The target is cytochrome C from Methylophilaceae.

Target sequence: MVSKIIKIALYLALGFGALTAQGEVDEDFMTTMEDLNKSLSSNISVKDGKAATAEATEMEKMFVEVEAFFVKKTDAADGVKWSQDSRELSAAILKSVVAGDFDTAQQQATSLSKTCKACHKIYKKKD

Starting binder, a 72-residue minibinder: SNYNYAASIFNDDFIEALKKNLEAKEAAHARGEIPEEDVRMIEEFIRQLQETKGEPEQQEQLVPMLIEVASN

Structure prediction before any mutation:
Amino acid sequence: MVSKIIKIALYLALGFGALTAQGEVDEDFMTTMEDLNKSLSSNISVKDGKAATAEATEMEKMFVEVEAFFVKKTDAADGVKWSQDSRELSAAILKSVVAGDFDTAQQQATSLSKTCKACHKIYKKKD
Amino acid sequence: SNYNYAASIFNDDFIEALKKNLEAKEAAHARGEIPEEDVRMIEEFIRQLQETKGEPEQQEQLVPMLIEVASN
């Protein structure tokens, strides 16, 4: 009884952000990613390192999926480049948060928000 | 191209960021502000990341531990 509950809790903990990011890159995926970006910026502003770490990690994972989506598309070099830039920015945010540098993380999160919007526009053109 | 997100996150630059966090935690412990267990947790995380280099599926399982060591 208890071990089944613990296993379910561990799956939920391990898949915290992933439940919202699993599946195909589609409009719901992009909307989830935009909402996550807003939550990440908010958590950086209040210096919530645990939440910001979880969210930056999930965003990097989501941009790996977006890059894979564009790599399969003909004439989608723009989308590949923008998803790569966004993934690198998510990784940079993660490093800044882990190092305790929330000022740098905030600047990077602002840049990420701009990149995320640009990537979504490219996604709509290729859909 | 196929990217493994754990391999992307857990590179050498990231390990250096973790070592800076470790130094801060060691200093806080020396001031009596945090328990020794907090220092040991990040040390163990770094060790496991280094031991699982080139094993991205095993490194992916370390993501929950990353979240635990990044407490405010």

Every structure and outcome here comes from computational prediction, and nothing has been measured in a lab.

## Design 1: I9->M

The I9->M variant's predicted affinity stays about level with that of its parent, the starting binder. In the binder's first helix, I9 rests against target E60 and L94. Methionine keeps L94 and trades E60 for T57 as the binder settles into a different position. The site seems to accept either hydrophobic side chain, and the parent keeps I9.

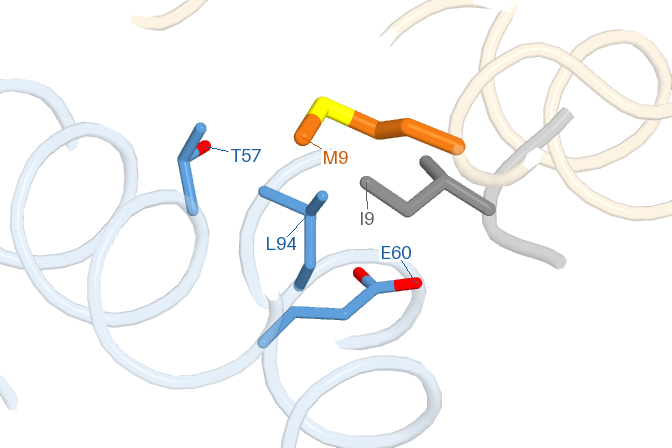
I9->M near target T57, E60 and L94, with the old side chain in gray, the new one in orange and target residues in blue. These views use one predicted model apiece and draw its polar contacts as dashes; the description keeps to bonds found in a majority of the models.

## Design 2: N72->S

For N72->S, the prediction is a neutral change. The binder's last residue, N72, only grazes target K47 and G49, and serine makes no lasting contact in the altered binding position. This terminal residue probably contributes little either way. The edit is not kept.

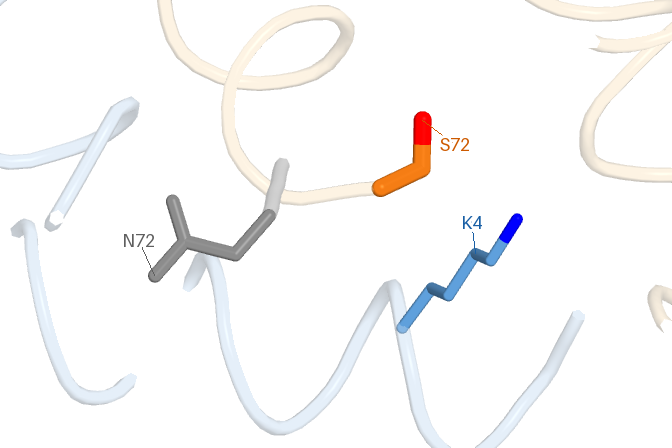
N72->S near target K4, with the old binder laid onto the new pose.

## Design 3: D13->N

The D13->N variant shows reduced binding in the model. D13, in binder helix 2, lightly brushes target K95; with asparagine, the binder can no longer be placed reliably. The two side chains are similar in shape, so the loss may come from removing a negative charge near the lysine, an attraction that needs no tight contact. D13 stays.

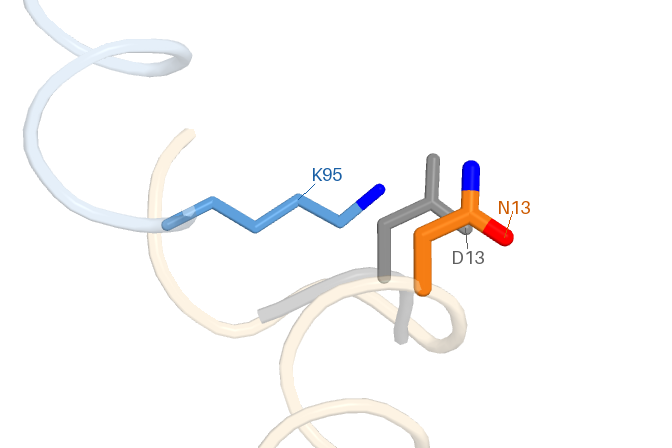
D13->N beside target K95.

## Design 4: E68->R

The E68->R variant's computed affinity sinks below the parent's. In binder helix 4, E68 forms a salt bridge with target K50. Arginine puts a long, positively charged side chain in its place, and the predicted complex becomes uncertain. Repulsion from the lysine and added bulk are both plausible causes. The edit is dropped.

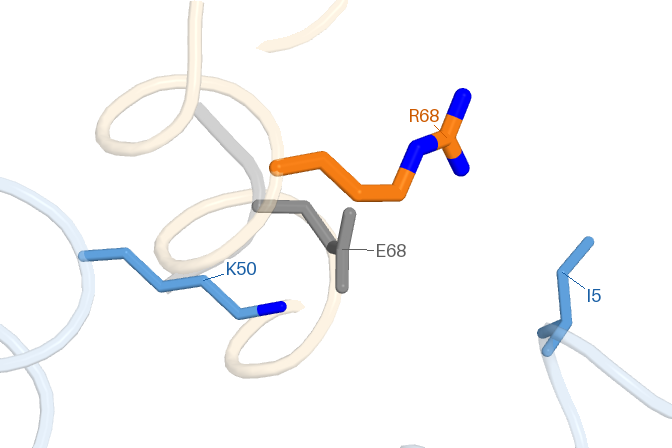
E68->R near target I5 and K50.

## Design 5: E68->I

E68->I comes out as a predicted setback. Isoleucine cannot form the salt bridge with target K50, and again no dependable binding arrangement emerges. A branched hydrophobic group may be a poor neighbor for the lysine, taking up room without pairing with its charge. The starting binder remains the parent.

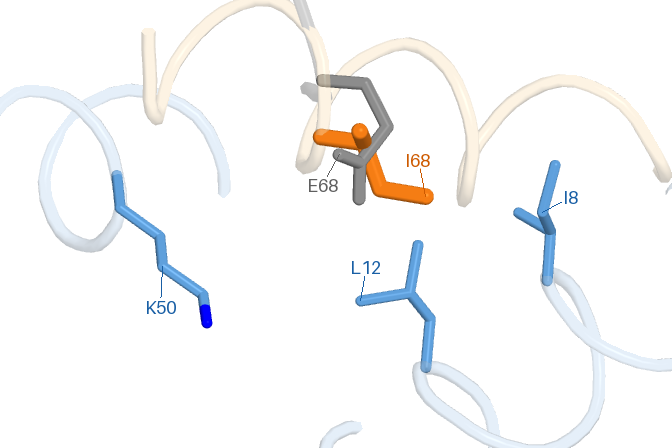
E68->I near target I8, L12 and K50.

## Design 6: F14->L

The F14->L variant shows greatly improved binding in the prediction. F14, in binder helix 2, lies across target L94, K95 and V98. Leucine keeps L94 and V98 and gives up K95. Around it, binder D13 now presses against target K95 and binder A17 reaches V98, while binder I9 loses L94.

Leucine is still hydrophobic but is smaller than the aromatic ring. The new neighboring contacts suggest that it lets helix 2 sit more snugly against the target. This design becomes the parent.

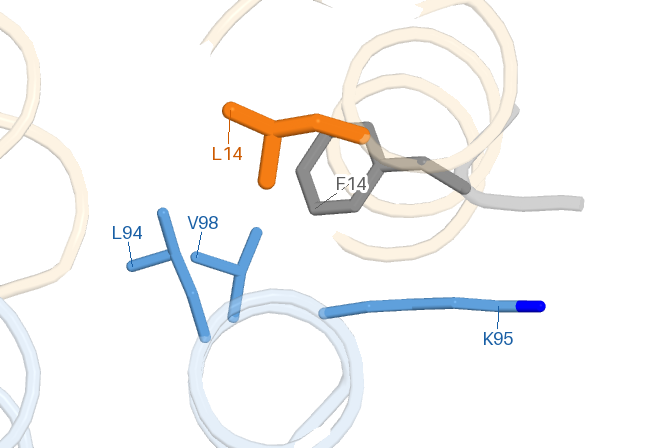
F14->L against target L94, K95 and V98.

## Design 7: E37->R

The E37->R variant's expected affinity is about the same as the parent's. Position 37, in binder helix 3, has no consistent contact with the target as either glutamate or arginine, which probably explains why even a charge reversal matters so little. E37 is retained.

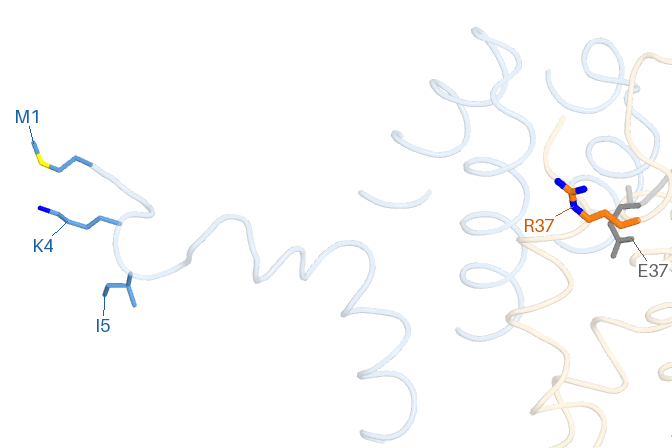
E37->R with target M1, K4 and I5.

## Design 8: A6->P

In the model, A6->P is a setback. Neither residue at this helix 1 position holds a contact with the target, but the binder moves. Its Y3 leaves target V64, its S8 loses a hydrogen bond to target E60, and its D13 comes away from target K95. A new salt bridge between binder E60 and target K61 does not make up the difference.

Proline lacks a backbone NH and restricts backbone geometry, so it probably disturbs the helix that presents Y3 and S8. The edit is discarded.

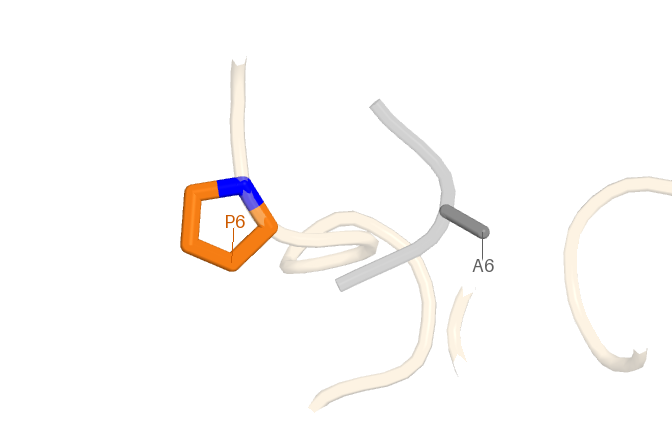
A6->P with the old binder laid onto the new pose and no target residue close enough to draw.

## Design 9: E68->Q

The E68->Q variant is predicted to bind less well than the parent. Glutamine loses the salt bridge to target K50 and finds no stable contact to replace it, although binder I9 regains target L94. Because glutamine is nearly the same size as glutamate, the result suggests that a side chain this long needs a negative charge to be useful here. E68 stays.

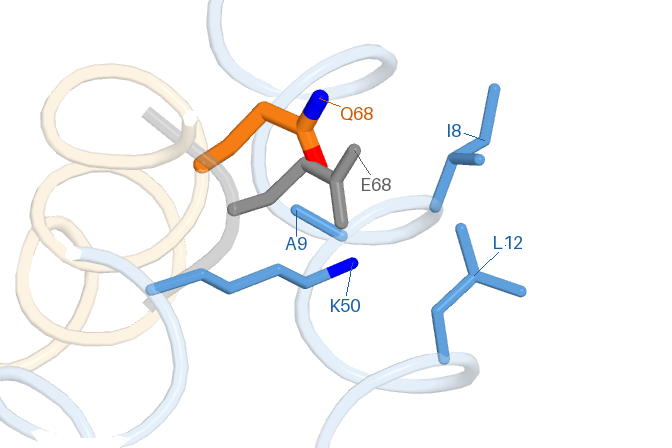
E68->Q near target I8, A9, L12 and K50.

## Design 10: V63->I

The V63->I variant's modelled affinity rises above the parent's. In binder helix 4, both valine and isoleucine make only a glancing contact with target T57. The visible gain lies elsewhere, in a hydrogen bond from binder Y5 to target E65. The extra methylene group may subtly adjust how the binder sits, but the local contacts do not explain the improvement. I63 joins L14 in the new parent.

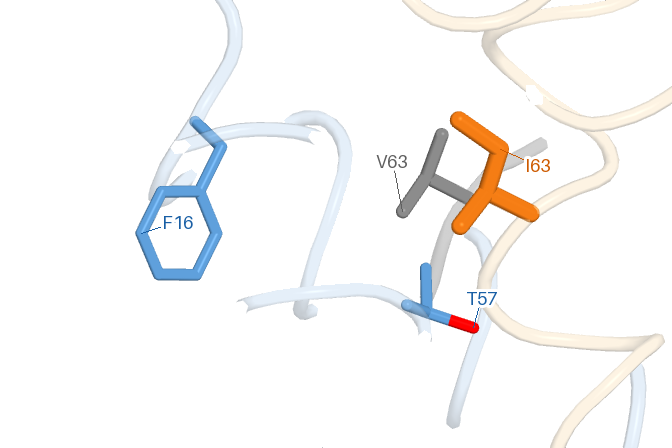
V63->I near target F16 and T57.

## Design 11: L18->A

The computed result for L18->A is an improvement. L18, in binder helix 2, leans on target V98, which alanine hardly reaches. The binder repositions: its Y5 meets target E60, its S8 makes a backbone hydrogen bond with target K95, and its I9 returns to target L94. In exchange, Y5 gives up target V64 and the hydrogen bond to E65, and binder L14 leaves target L94.

As at position 14, less bulk facing V98 appears to allow a better overall fit, even at the cost of a hydrophobic contact. A18 is carried forward.

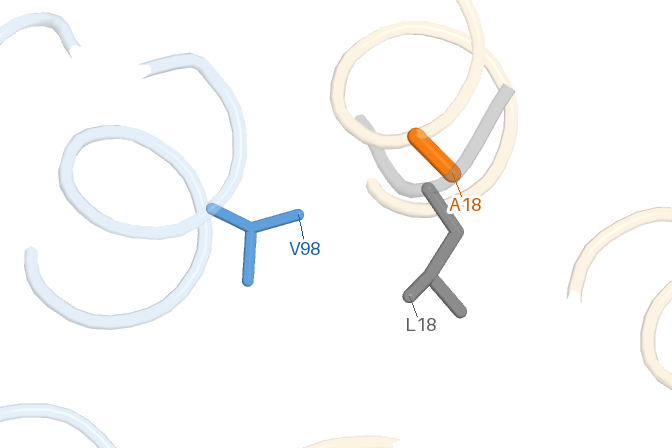
L18->A beside target V98.

## Design 12: E68->A

The E68->A variant shows essentially unchanged binding in the prediction. The salt bridge disappears, leaving alanine only faintly in touch with target K50, so the bridge is not indispensable in this parent. Alanine may be small enough to stay out of the way where arginine, isoleucine and glutamine are not. Those edits were made in earlier parents, however, and the changed background could also account for the difference. The parent keeps E68.

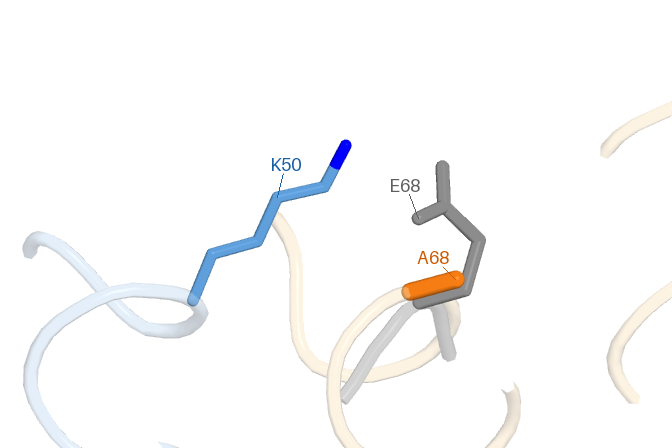
E68->A beside target K50.

## Design 13: Y5->K

The Y5->K variant's predicted affinity falls below the parent's. The tyrosine, in binder helix 1, lies against target E60 and K61. Lysine holds on to neither, and the binder shifts, picking up a salt bridge between its own E60 and target K61.

Although the target has acidic residues here, a positive charge does not stand in for the ring. The broad aromatic face probably suits the aliphatic stretches of those target side chains better. Y5 stays.

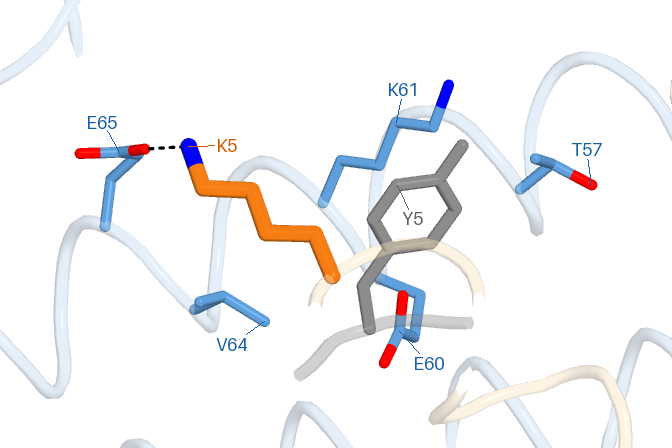
Y5->K near target T57, E60, K61, V64 and E65.

## Design 14: A17->I

A17->I is a large predicted setback. In binder helix 2, A17 nestles against target K95, V98 and A99. Isoleucine touches the same residues, but its neighbors suffer: binder L14 loses target K95 and V98, and binder K20 loses target A99. The branched side chain likely acts as a wedge, holding the helix off a surface that alanine already fits. A17 is retained.

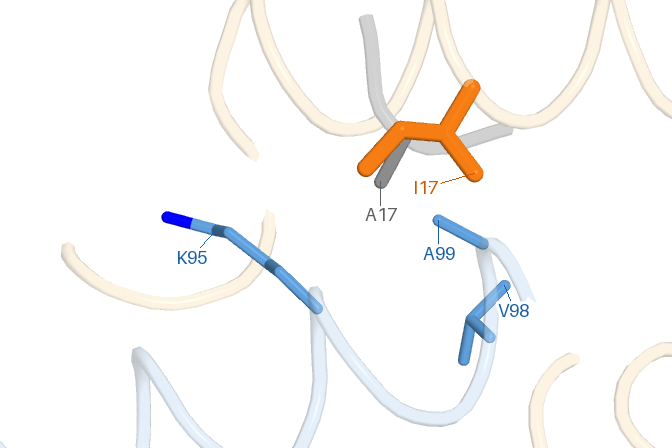
A17->I against target K95, V98 and A99.

## Design 15: L14->F

The L14->F variant shows sharply reduced binding in the model. The restored phenylalanine contacts target K95 and V98, just as leucine does, but the binder is displaced. Binder S8 and N11 lose their hydrogen bonds with target K95, and binder A17 leaves target V98. Binder Y3 now lies against target R87 and hydrogen bonds to it, without rescuing the design.

This mirrors design 6 in a different parent and strengthens the inference that the ring is too bulky for close seating of helix 2. L14 stays.

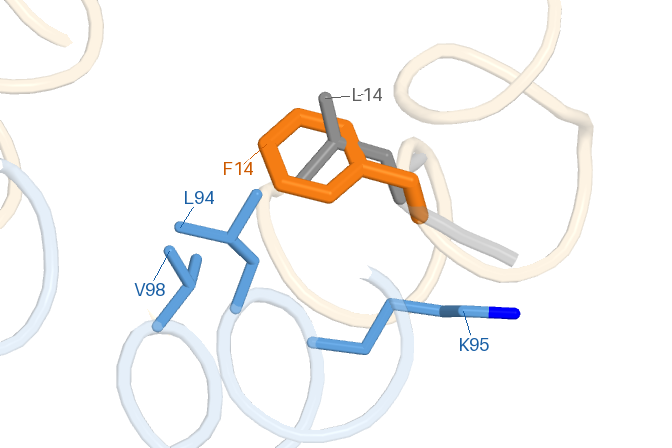
L14->F against target L94, K95 and V98.

## Design 16: K20->L

The K20->L variant's expected affinity drops below the parent's. Both side chains, in binder helix 2, touch target A99, so the contacts offer no explanation. One possibility is that lysine suits this spot because its chain can lie along the alanine while its charged tip stays in water. The edit is not kept.

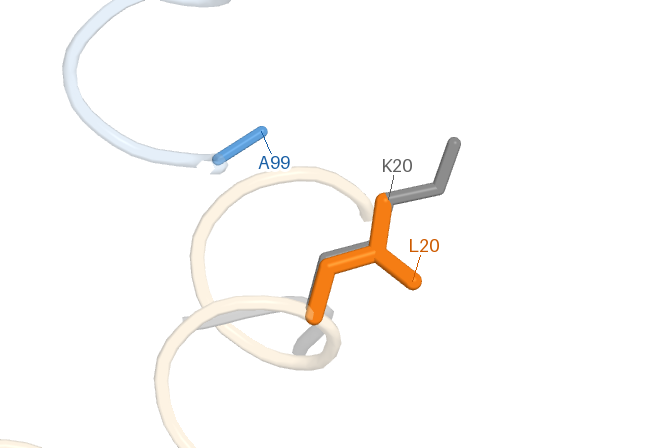
K20->L beside target A99.

## Design 17: L66->Q

The prediction for L66->Q is a major setback. L66, in binder helix 4, sits against target T53 and L94, linking two target helices. With glutamine, the model finds no trustworthy placement for the binder. A polar amide is probably costly to bury where leucine supplies hydrophobic packing, and it may also unsettle the binder's own fold. L66 stays.

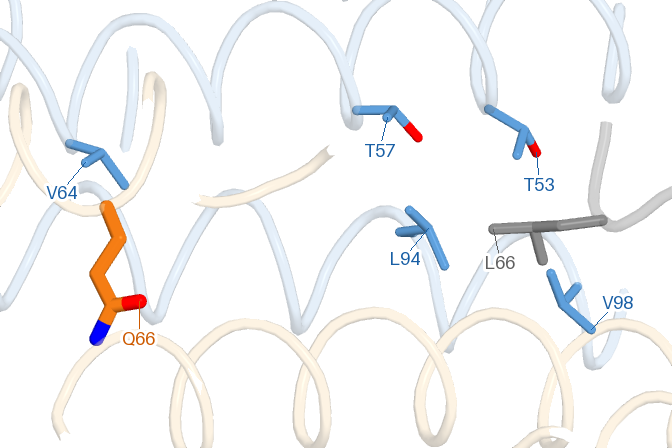
L66->Q near target T53, T57, V64, L94 and V98, with the variant laid onto the parent's pose.

## Design 18: N11->D

The N11->D variant shows improved binding in the prediction. N11, in the loop between binder helices 1 and 2, hydrogen bonds to target K95, and aspartate turns that contact into a salt bridge. As the binder adjusts, its S8 gains a hydrogen bond to target R87, while its D13 leaves target K95 and its L14 leaves target V98.

Adding charge with almost no change in shape likely suits the lysine, which agrees with the loss predicted for D13->N. D11 is kept.

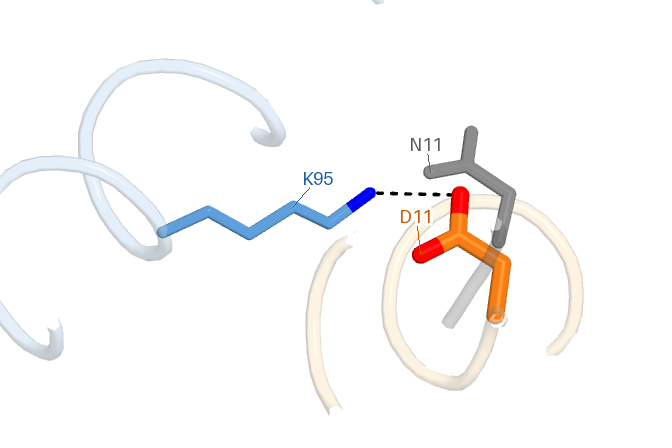
N11->D beside target K95.

## The final design and what the target favors

The best design overall is design 18, carrying N11->D/F14->L/L18->A/V63->I. It is predicted to bind far better than the starting binder, and its interface is modelled with confidence.

Final sequence: SNYNYAASIFDDDLIEAAKKNLEAKEAAHARGEIPEEDVRMIEEFIRQLQETKGEPEQQEQLIPMLIEVASN

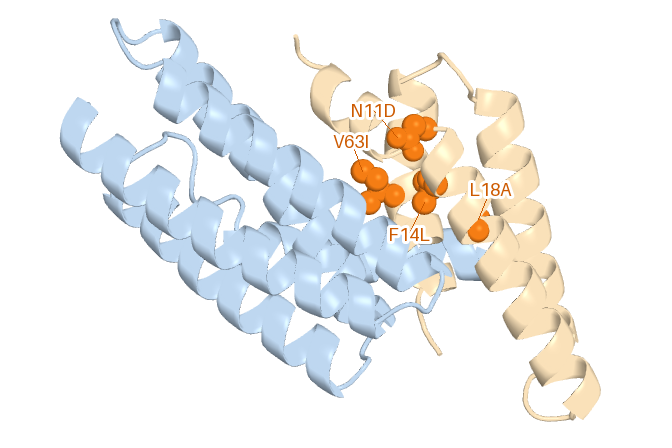
The final complex, with the target in pale blue, the binder in pale orange and side chains that differ from the start as orange spheres.

The predictions favor a close fit of binder helix 2 along target K95, V98 and A99. That means leucine at binder position 14, alanine at 17 and 18, and lysine over leucine at 20, with binder N21 hydrogen bonding to the backbone of target V98. They also favor negative charge near target K95, from aspartates at binder positions 11 and 13.

In binder helix 1, the model prefers tyrosine to lysine at 5, against target E60 and K61, and accepts isoleucine or methionine at 9, against target L94. Binder S8, never itself edited, hydrogen bonds with target E60, R87 and K95.

In binder helix 4, the predictions favor hydrophobic side chains at 66 and 63: leucine against target T53 and isoleucine against T57. Binder P64, I67, A70 and S71 extend the interface over target I8, Y11, K50, T53 and A54, though their preferences are untested. Binder position 68 does best with glutamate paired to target K50, and alanine is tolerated in a later parent.

The changes to avoid, by these predictions, are extra bulk at binder positions 14, 17 and 18, a polar residue at 66, proline at 6, loss of the charge at 13, and larger non-acidic side chains at 68.